The target is UPF0235 protein ENJ46_01655, from Robiginitomaculaceae.

Target sequence: MAMPANPKDSPLQKAWRTDKEGVLLRIYLTPKASMDKVGEVFEHPSGAVIKASVRALPDKGKANQAIIKLLSKEFRRPKTSLDLVSGMQSRVKTVRFNGNSTEIAKLFEKRFLSGGLV

Starting nanobody sequence: QVQLQESGGGLVQAGGSLRLSCTYSGQSSSYPVMGWFRQAPGKERETVATIAESGLVTQYADAVKGRFTISRDNAKDTVYLEMNSLKPEDTAVYYCASRGYVVRGRGFPNWGQGTQVTVSS

The two are predicted to dock like this:
């Protein structure tokens, strides 16, 4: 068994990462907010996350359903192609966008990194 | 910490071509944006081109559009700058740089040592 670094020394995670089935996107979700919004990249202690907010109450099912709906609208992809794969009971969540990994990564880069030519 | 090393600079006649390379390495770091910058004597450092991790999202300074192409090969941890139709005003030290997801302070926190490109008329 590989000897991982202890939790305090774990490598910082990327805001998104590609795999064969699509792209995994890390979200920091604020429930019970004044608006449904996909924000910008934020450095969380565990690594980079996309800040997002939803009006839905913070109970496990409602906020989780709301973030899927919000991301589906933001990126114009079917809700059925998005899966919440971790963080069901946490503000830091991981959502899989199933589909062409290259196409999805390009969408995220344009949305979140396009202001980087300075 | 990210380490960046440029290569491929040199002397070339106007109208000629060069290909610069930059290898990058670092512990636990993400390199979602890589870039090439240049600084001519007596001038401020300027952006030449940037590229995102996918290799498909790029930006270029107006002065180099149509002549320079940035690319990256993530399997080799390398970013390239193909420079064609070179002009004497392209003479500069060219630097490779990287940044994370969030722009902080000065933009690009990690820089290579630079490689000289000299274009003679």

All structures here are computed rather than measured, so every effect on binding is a prediction.

The first candidate changes the binder's Y to K at position 101 and F to L at position 108, both in CDR3. Y101 lies against target K14, A15, W16, V41 and A48 and hydrogen bonds to the A15 backbone, while F108 only grazes target G116. The candidate ranks far worse than the start and has no reliable pose. Replacing a well-packed ring with a flexible, charged chain is the likely cause, though the two mutations cannot be separated.

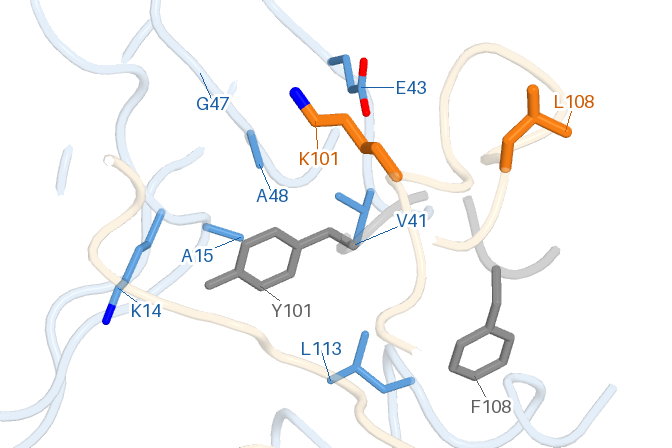
Y to K at position 101 and F to L at position 108, overlaid on the starting pose, with old side chains gray, new ones orange and target residues, including K14, A15 and V41, blue. In every panel, a dashed line is a polar contact in that particular model; the text follows the consensus of the predictions, so the two can differ.

In CDR1, S to T at position 28 comes with V to Y at position 33. S28 rests on target P11, and V33 on target L113. The result is a large predicted loss, with no dependable placement of the binder. Tyrosine may be too bulky for the space valine fills, although the milder change at 28 could contribute.

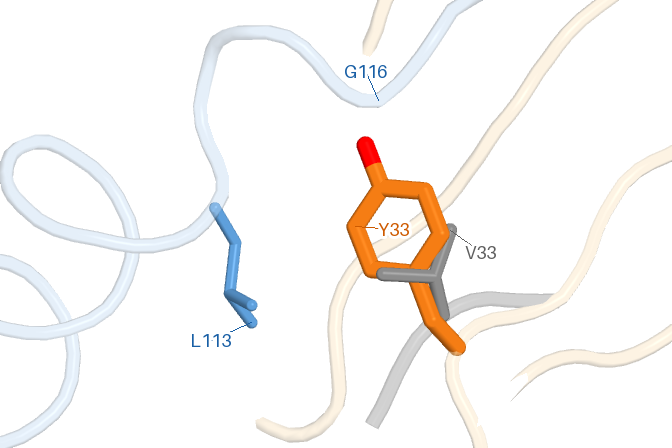
V to Y at position 33, overlaid on the starting pose beside target L113 and G116.

Next come A to Y at position 52 in CDR2 and R to H at position 104 in CDR3. A52 touches target E109, and R104 forms a salt bridge with target E43. This candidate ranks worse. Y52 reaches target E109, L113 and L117, but H104 has no lasting partner, and binder Q59 loses target S114 and L117. The added packing probably cannot repay the missing salt bridge and disturbed neighboring contacts.

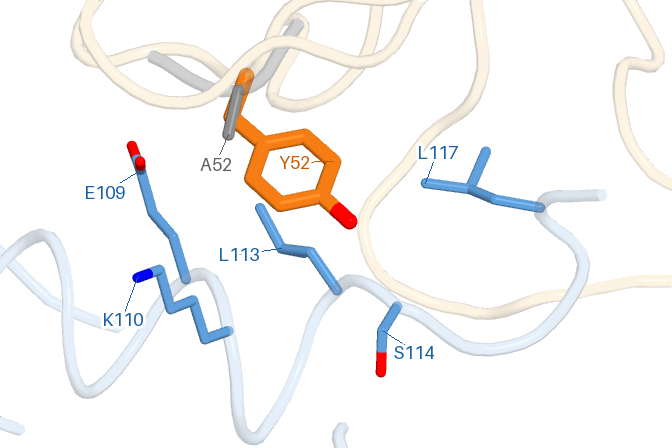
A to Y at position 52, with target E109, L113 and L117.

L to P at position 56 replaces a CDR2 side chain that leans on target K106. It ranks far worse, and no convincing complex emerges. Proline restricts the backbone and lacks an amide hydrogen, so it may distort the loop that holds target E109.

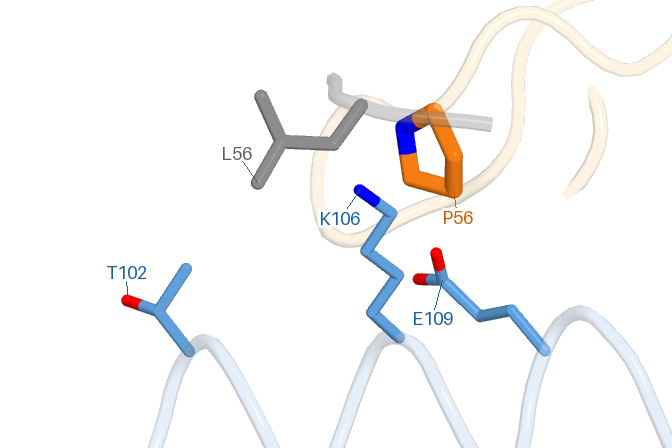
L to P at position 56, overlaid on the starting pose near target T102, K106 and E109.

Another CDR2 candidate combines A to V at position 52 with E to S at position 53. A52 sits against target E109, while E53 makes a salt bridge with target K14 and a backbone hydrogen bond to E109. A large predicted loss follows, and the pose is uncertain. Removing the charge pair, crowding position 52, or both could be responsible.

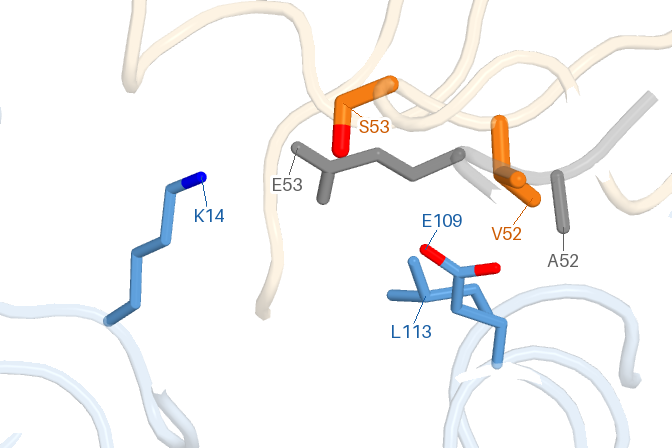
A to V at position 52 and E to S at position 53, with target K14, E109 and L113.

S to N at position 54 is paired with Y to L at position 101. In CDR2, S54 hydrogen bonds to target E109 through both backbone and side chain, while Y101 covers the patch around target A15. The pair ranks far worse and yields no trustworthy pose. Leucine cannot supply tyrosine's side-chain hydrogen bond, and asparagine may fit E109 less well than a short hydroxyl does.

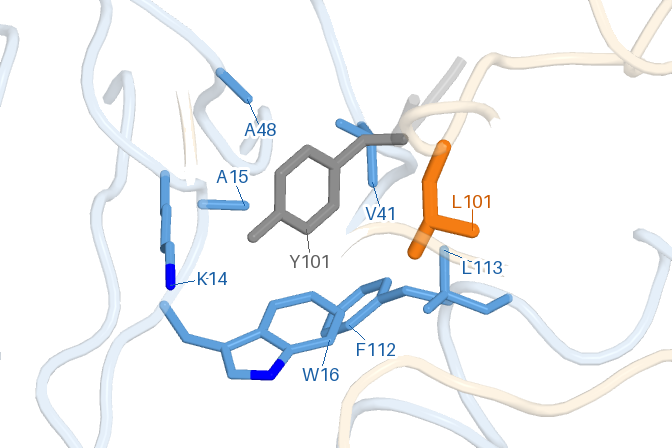
Y to L at position 101, overlaid on the starting pose among target A15, W16 and V41.

Two CDR3 arginines change together, R to L at position 99 and R to K at position 104. R99 brushes target L113 and G116, and R104 pairs with target E43. The predicted loss is large, with no settled pose to inspect. Lysine keeps the charge, so arginine's reach may matter at 104, or R99 may support the loop's shape.

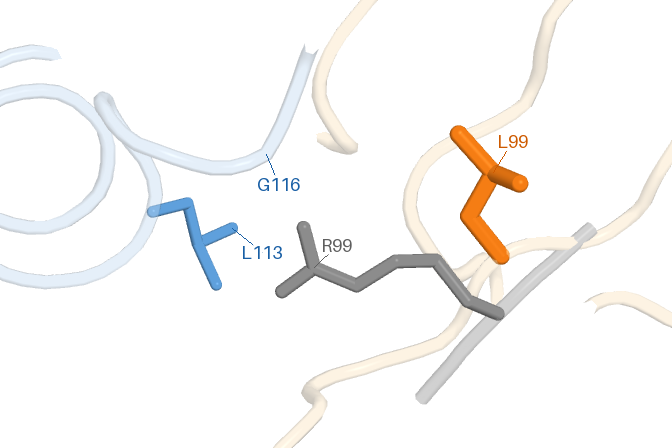
R to L at position 99, overlaid on the starting pose by target L113 and G116.

S to W at position 54 exchanges the hydroxyl that bonds to target E109 for a large ring. The candidate ranks worse. The binder adopts a different pose, where W54 contacts target T102, A105, K106 and E109 and keeps only its backbone hydrogen bond. Covering more of this helix apparently does not make up for the lost side-chain bond and the repositioning.

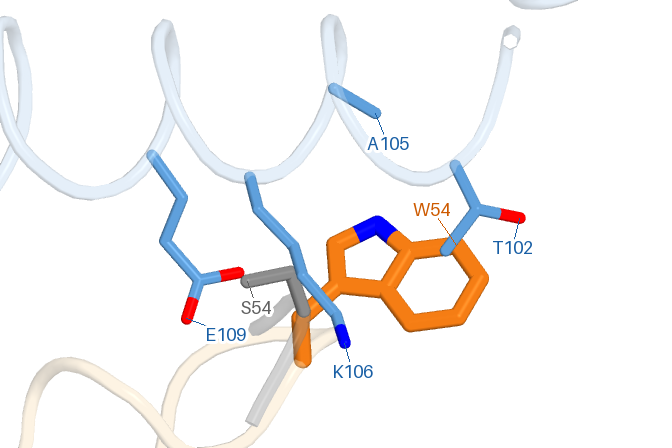
S to W at position 54, with target T102, A105, K106 and E109.

P to I at position 32 alters a CDR1 residue that only skims target L113. This brings a predicted gain, and the candidate replaces the start as the running best. I32 packs against L113, binder S28 gains a hydrogen bond to target D9, and binder S29 meets target Q13, although contacts with target S114 and F42 drop away. Better hydrophobic contact may help, as may freeing CDR1 from proline's constraint.

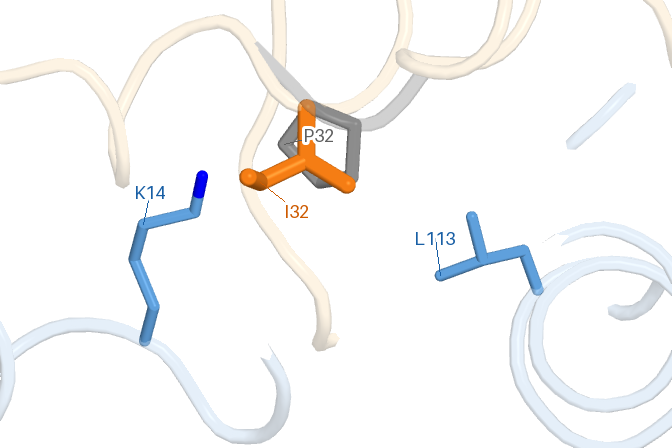
P to I at position 32, with target K14 and L113.

With I32 carried forward, Y to G at position 31 removes a neighboring ring that has no consistent target contact. It ranks worse than the running best. The pose shifts, G31 just grazes target Q13 and K14, and the new contacts of binder S28, S29 and I32 disappear. The ring may organize CDR1 without binding the target itself, or glycine may leave the loop too flexible.

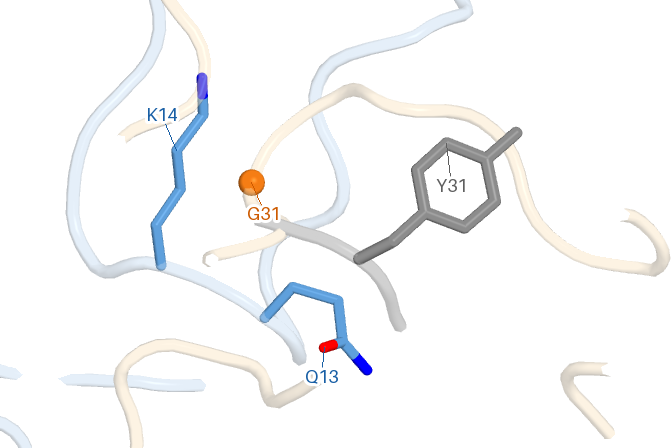
Y to G at position 31 near target Q13 and K14, with the earlier binder overlaid on the candidate's pose.

The next candidate carries E to Y at position 53 and Y to I at position 101. E53 bonds to target K14 and E109, and Y101 to the backbone of target A15. Together they give a large predicted loss. In a shifted pose, Y53 merely rests on K14, while I101 touches target K14, A15, W16 and V41 without the hydrogen bond. Packing alone seems a poor substitute for these polar interactions.

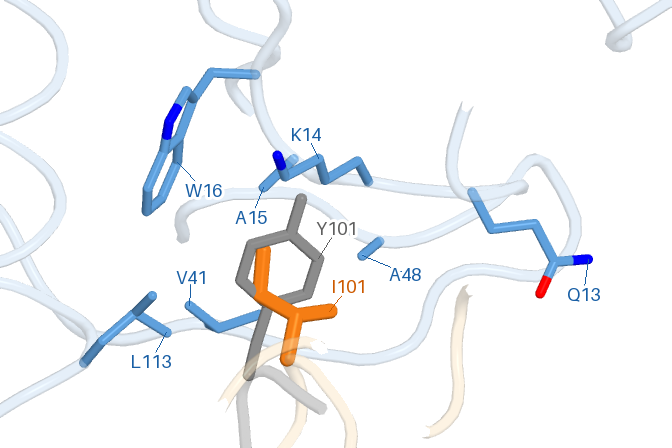
Y to I at position 101, with target K14, A15, W16 and V41.

S to R at position 28 replaces the serine that now hydrogen bonds to target D9. The candidate ranks worse. Yet R28 packs against D9, forms a salt bridge with it and adds a backbone-to-backbone hydrogen bond with target K8. These apparently favorable contacts do not explain the result.

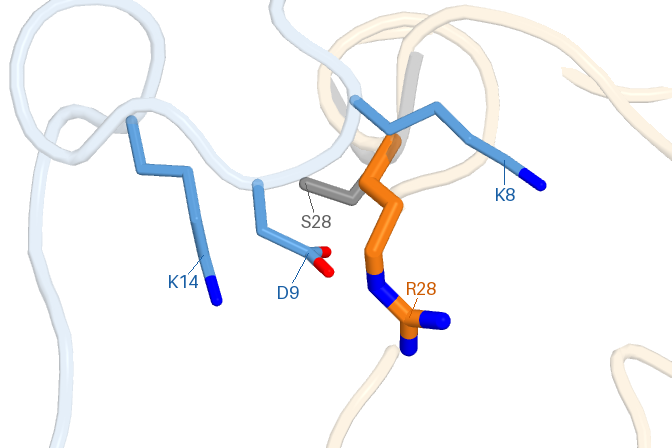
S to R at position 28, with target K8, D9 and K14.

S to A at position 54 accompanies V to D at position 102. S54 bonds to target E109, and V102 in CDR3 lies against target V41 and E43. This one ranks far worse. A54 retains only the backbone bond, and D102 leaves valine's partners for a glancing contact with target G115 and G116. Repulsion between aspartate and E43 is plausible, and the missing hydroxyl may add to the cost.

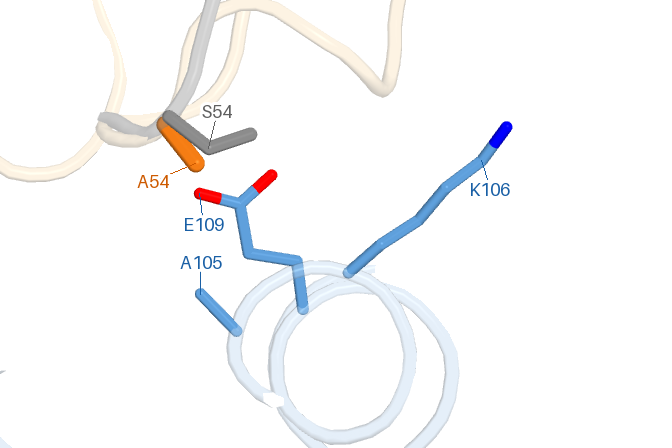
S to A at position 54, with target A105, K106 and E109.

Now S to T at position 54 joins Y to H at position 101. The old side chains hydrogen bond to target E109 and the backbone of target A15, respectively. The pair ranks better and becomes the running best. T54 preserves serine's bonds and adds packing against target A105 and E109. H101 keeps the A15 bond and contact with target K14 and W16, trading target V41 and A48 for L113, which binder I32 no longer touches. Both mutations adjust shape while conserving hydrogen bonds, a likely reason for the predicted gain, but neither can be credited alone.

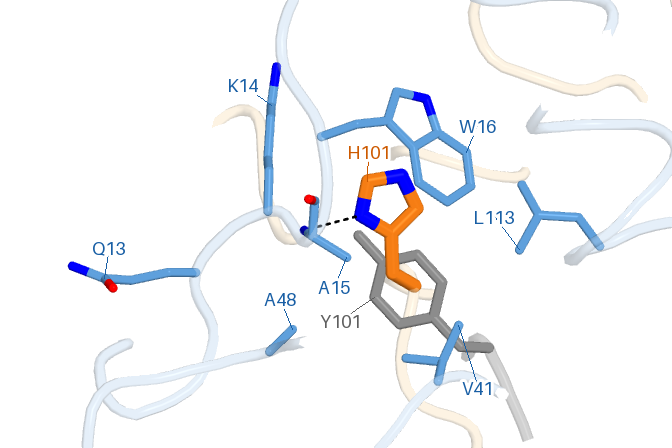
Y to H at position 101, with target K14, A15, W16 and L113.

On this background come E to R at position 53 and R to H at position 99. E53 still pairs with target K14, and R99 lightly touches target L113. The predicted loss is large, and the binder finds no reliable placement. Reversing the charge beside K14 probably turns attraction into repulsion, though losing R99 may also matter.

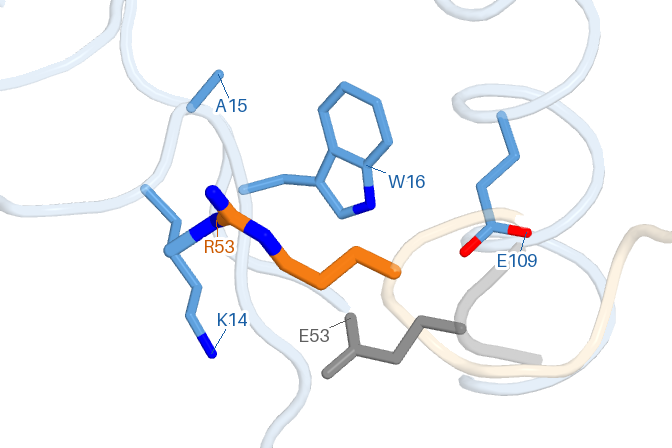
E to R at position 53, with target K14, W16 and E109.

S to F at position 29 is tried with T to N at position 54. S29 contacts target Q13 and K14, while T54 touches target A105 and bonds to target E109. The candidate ranks far worse, without a credible pose. Both candidates with N54 so far fare this way, which casts suspicion on asparagine, although each carries a second mutation.

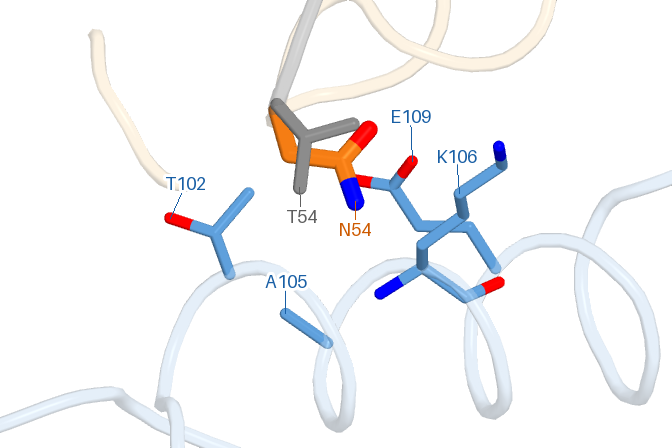
T to N at position 54, overlaid on the running best's pose near target A105 and E109.

Within CDR1, S to Y at position 29 comes with Y to F at position 31. S29 lies against target Q13 and K14, whereas Y31 has no stable partner on the target. A predicted gain makes this the running best. Y29 keeps serine's contacts, reaches target D9 and hydrogen bonds to the backbone of target K8, while binder S28 switches its hydrogen bonding from K14 back to D9. F31 still makes no lasting contact. The longer reach at 29 is an appealing explanation, but F31 could help indirectly.

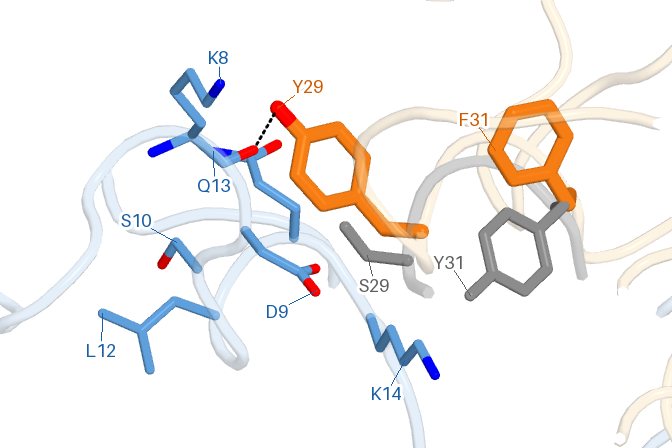
S to Y at position 29 and Y to F at position 31, with target K8, D9, Q13 and K14.

Q to I at position 59 is combined with H to W at position 101. Q59 in CDR2 rests on target L117, and H101 bonds to the backbone of target A15. The combination ranks far worse. I59 still touches L117, and W101 packs broadly but lacks the A15 bond. Binder Q27 and S28 also lose target D9. The larger ring may be unable to align for that hydrogen bond, though I59 could share the blame.

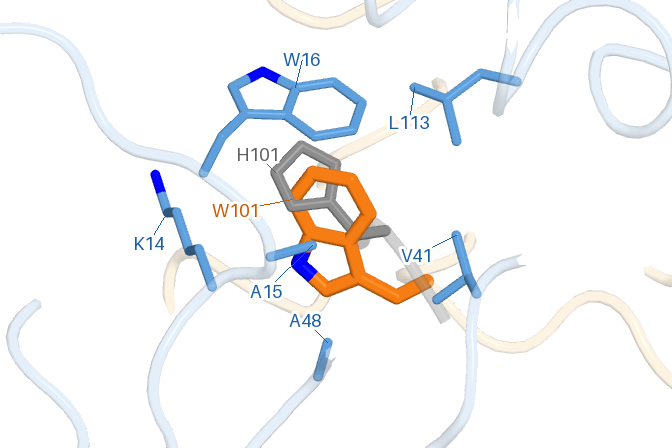
H to W at position 101, with target K14, A15, W16, A48 and L113.

I to E at position 32 is paired with T to I at position 54. I32 now leans on target K14, and T54 holds target A105 and E109. The outcome is a large predicted loss with no well-defined pose. Isoleucine lacks the hydroxyl that bonds to E109, and glutamate may sit poorly near hydrophobic target L113 despite the nearby lysine.

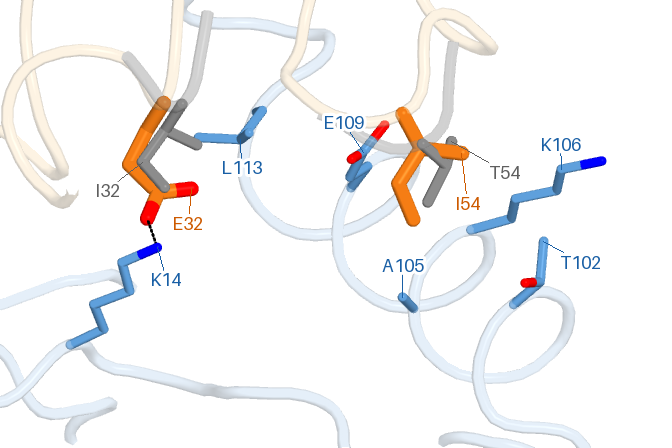
I to E at position 32 and T to I at position 54, with target K14, A105, E109 and L113.

The best design overall carries S to Y at position 29, Y to F at position 31, P to I at position 32, S to T at position 54 and Y to H at position 101. It ranks far better than the start, and its interface is predicted with confidence.

Final nanobody sequence: QVQLQESGGGLVQAGGSLRLSCTYSGQSYSFIVMGWFRQAPGKERETVATIAETGLVTQYADAVKGRFTISRDNAKDTVYLEMNSLKPEDTAVYYCASRGHVVRGRGFPNWGQGTQVTVSS

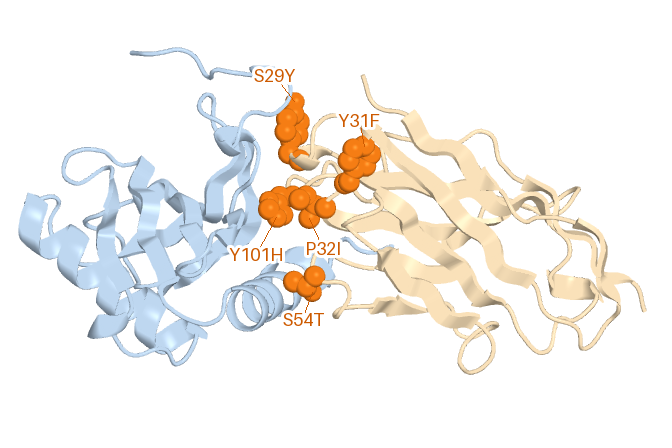
The whole final complex, with the target pale blue, the binder pale orange and side chains that differ from the start as orange spheres.

For this target, the predictions favor specific polar bonds supported by close packing. Binder position 101 suits a ring that lies against target K14, A15 and W16 while bonding to the A15 backbone, as histidine and tyrosine do. Position 54 suits a small hydroxyl side chain, threonine or serine, facing target E109. Binder E53 and R104 supply opposite charges for target K14 and E43, and nonpolar binder V33, A52, L56 and V102 provide surrounding packing. In CDR1, the predictions favor isoleucine at 32, serine at 28 beside target D9, and tyrosine at 29 together with phenylalanine at 31.

They disfavor proline at 56, glycine at 31, arginine at 28 and tryptophan at 54, each tested alone. Paired mutations add less certain warnings against bulk at 33 or 52, an acid at 32 or 102, replacing binder E53, R99 or R104, and giving up the side-chain hydrogen bonds at 54 and 101, even when the replacement still packs well.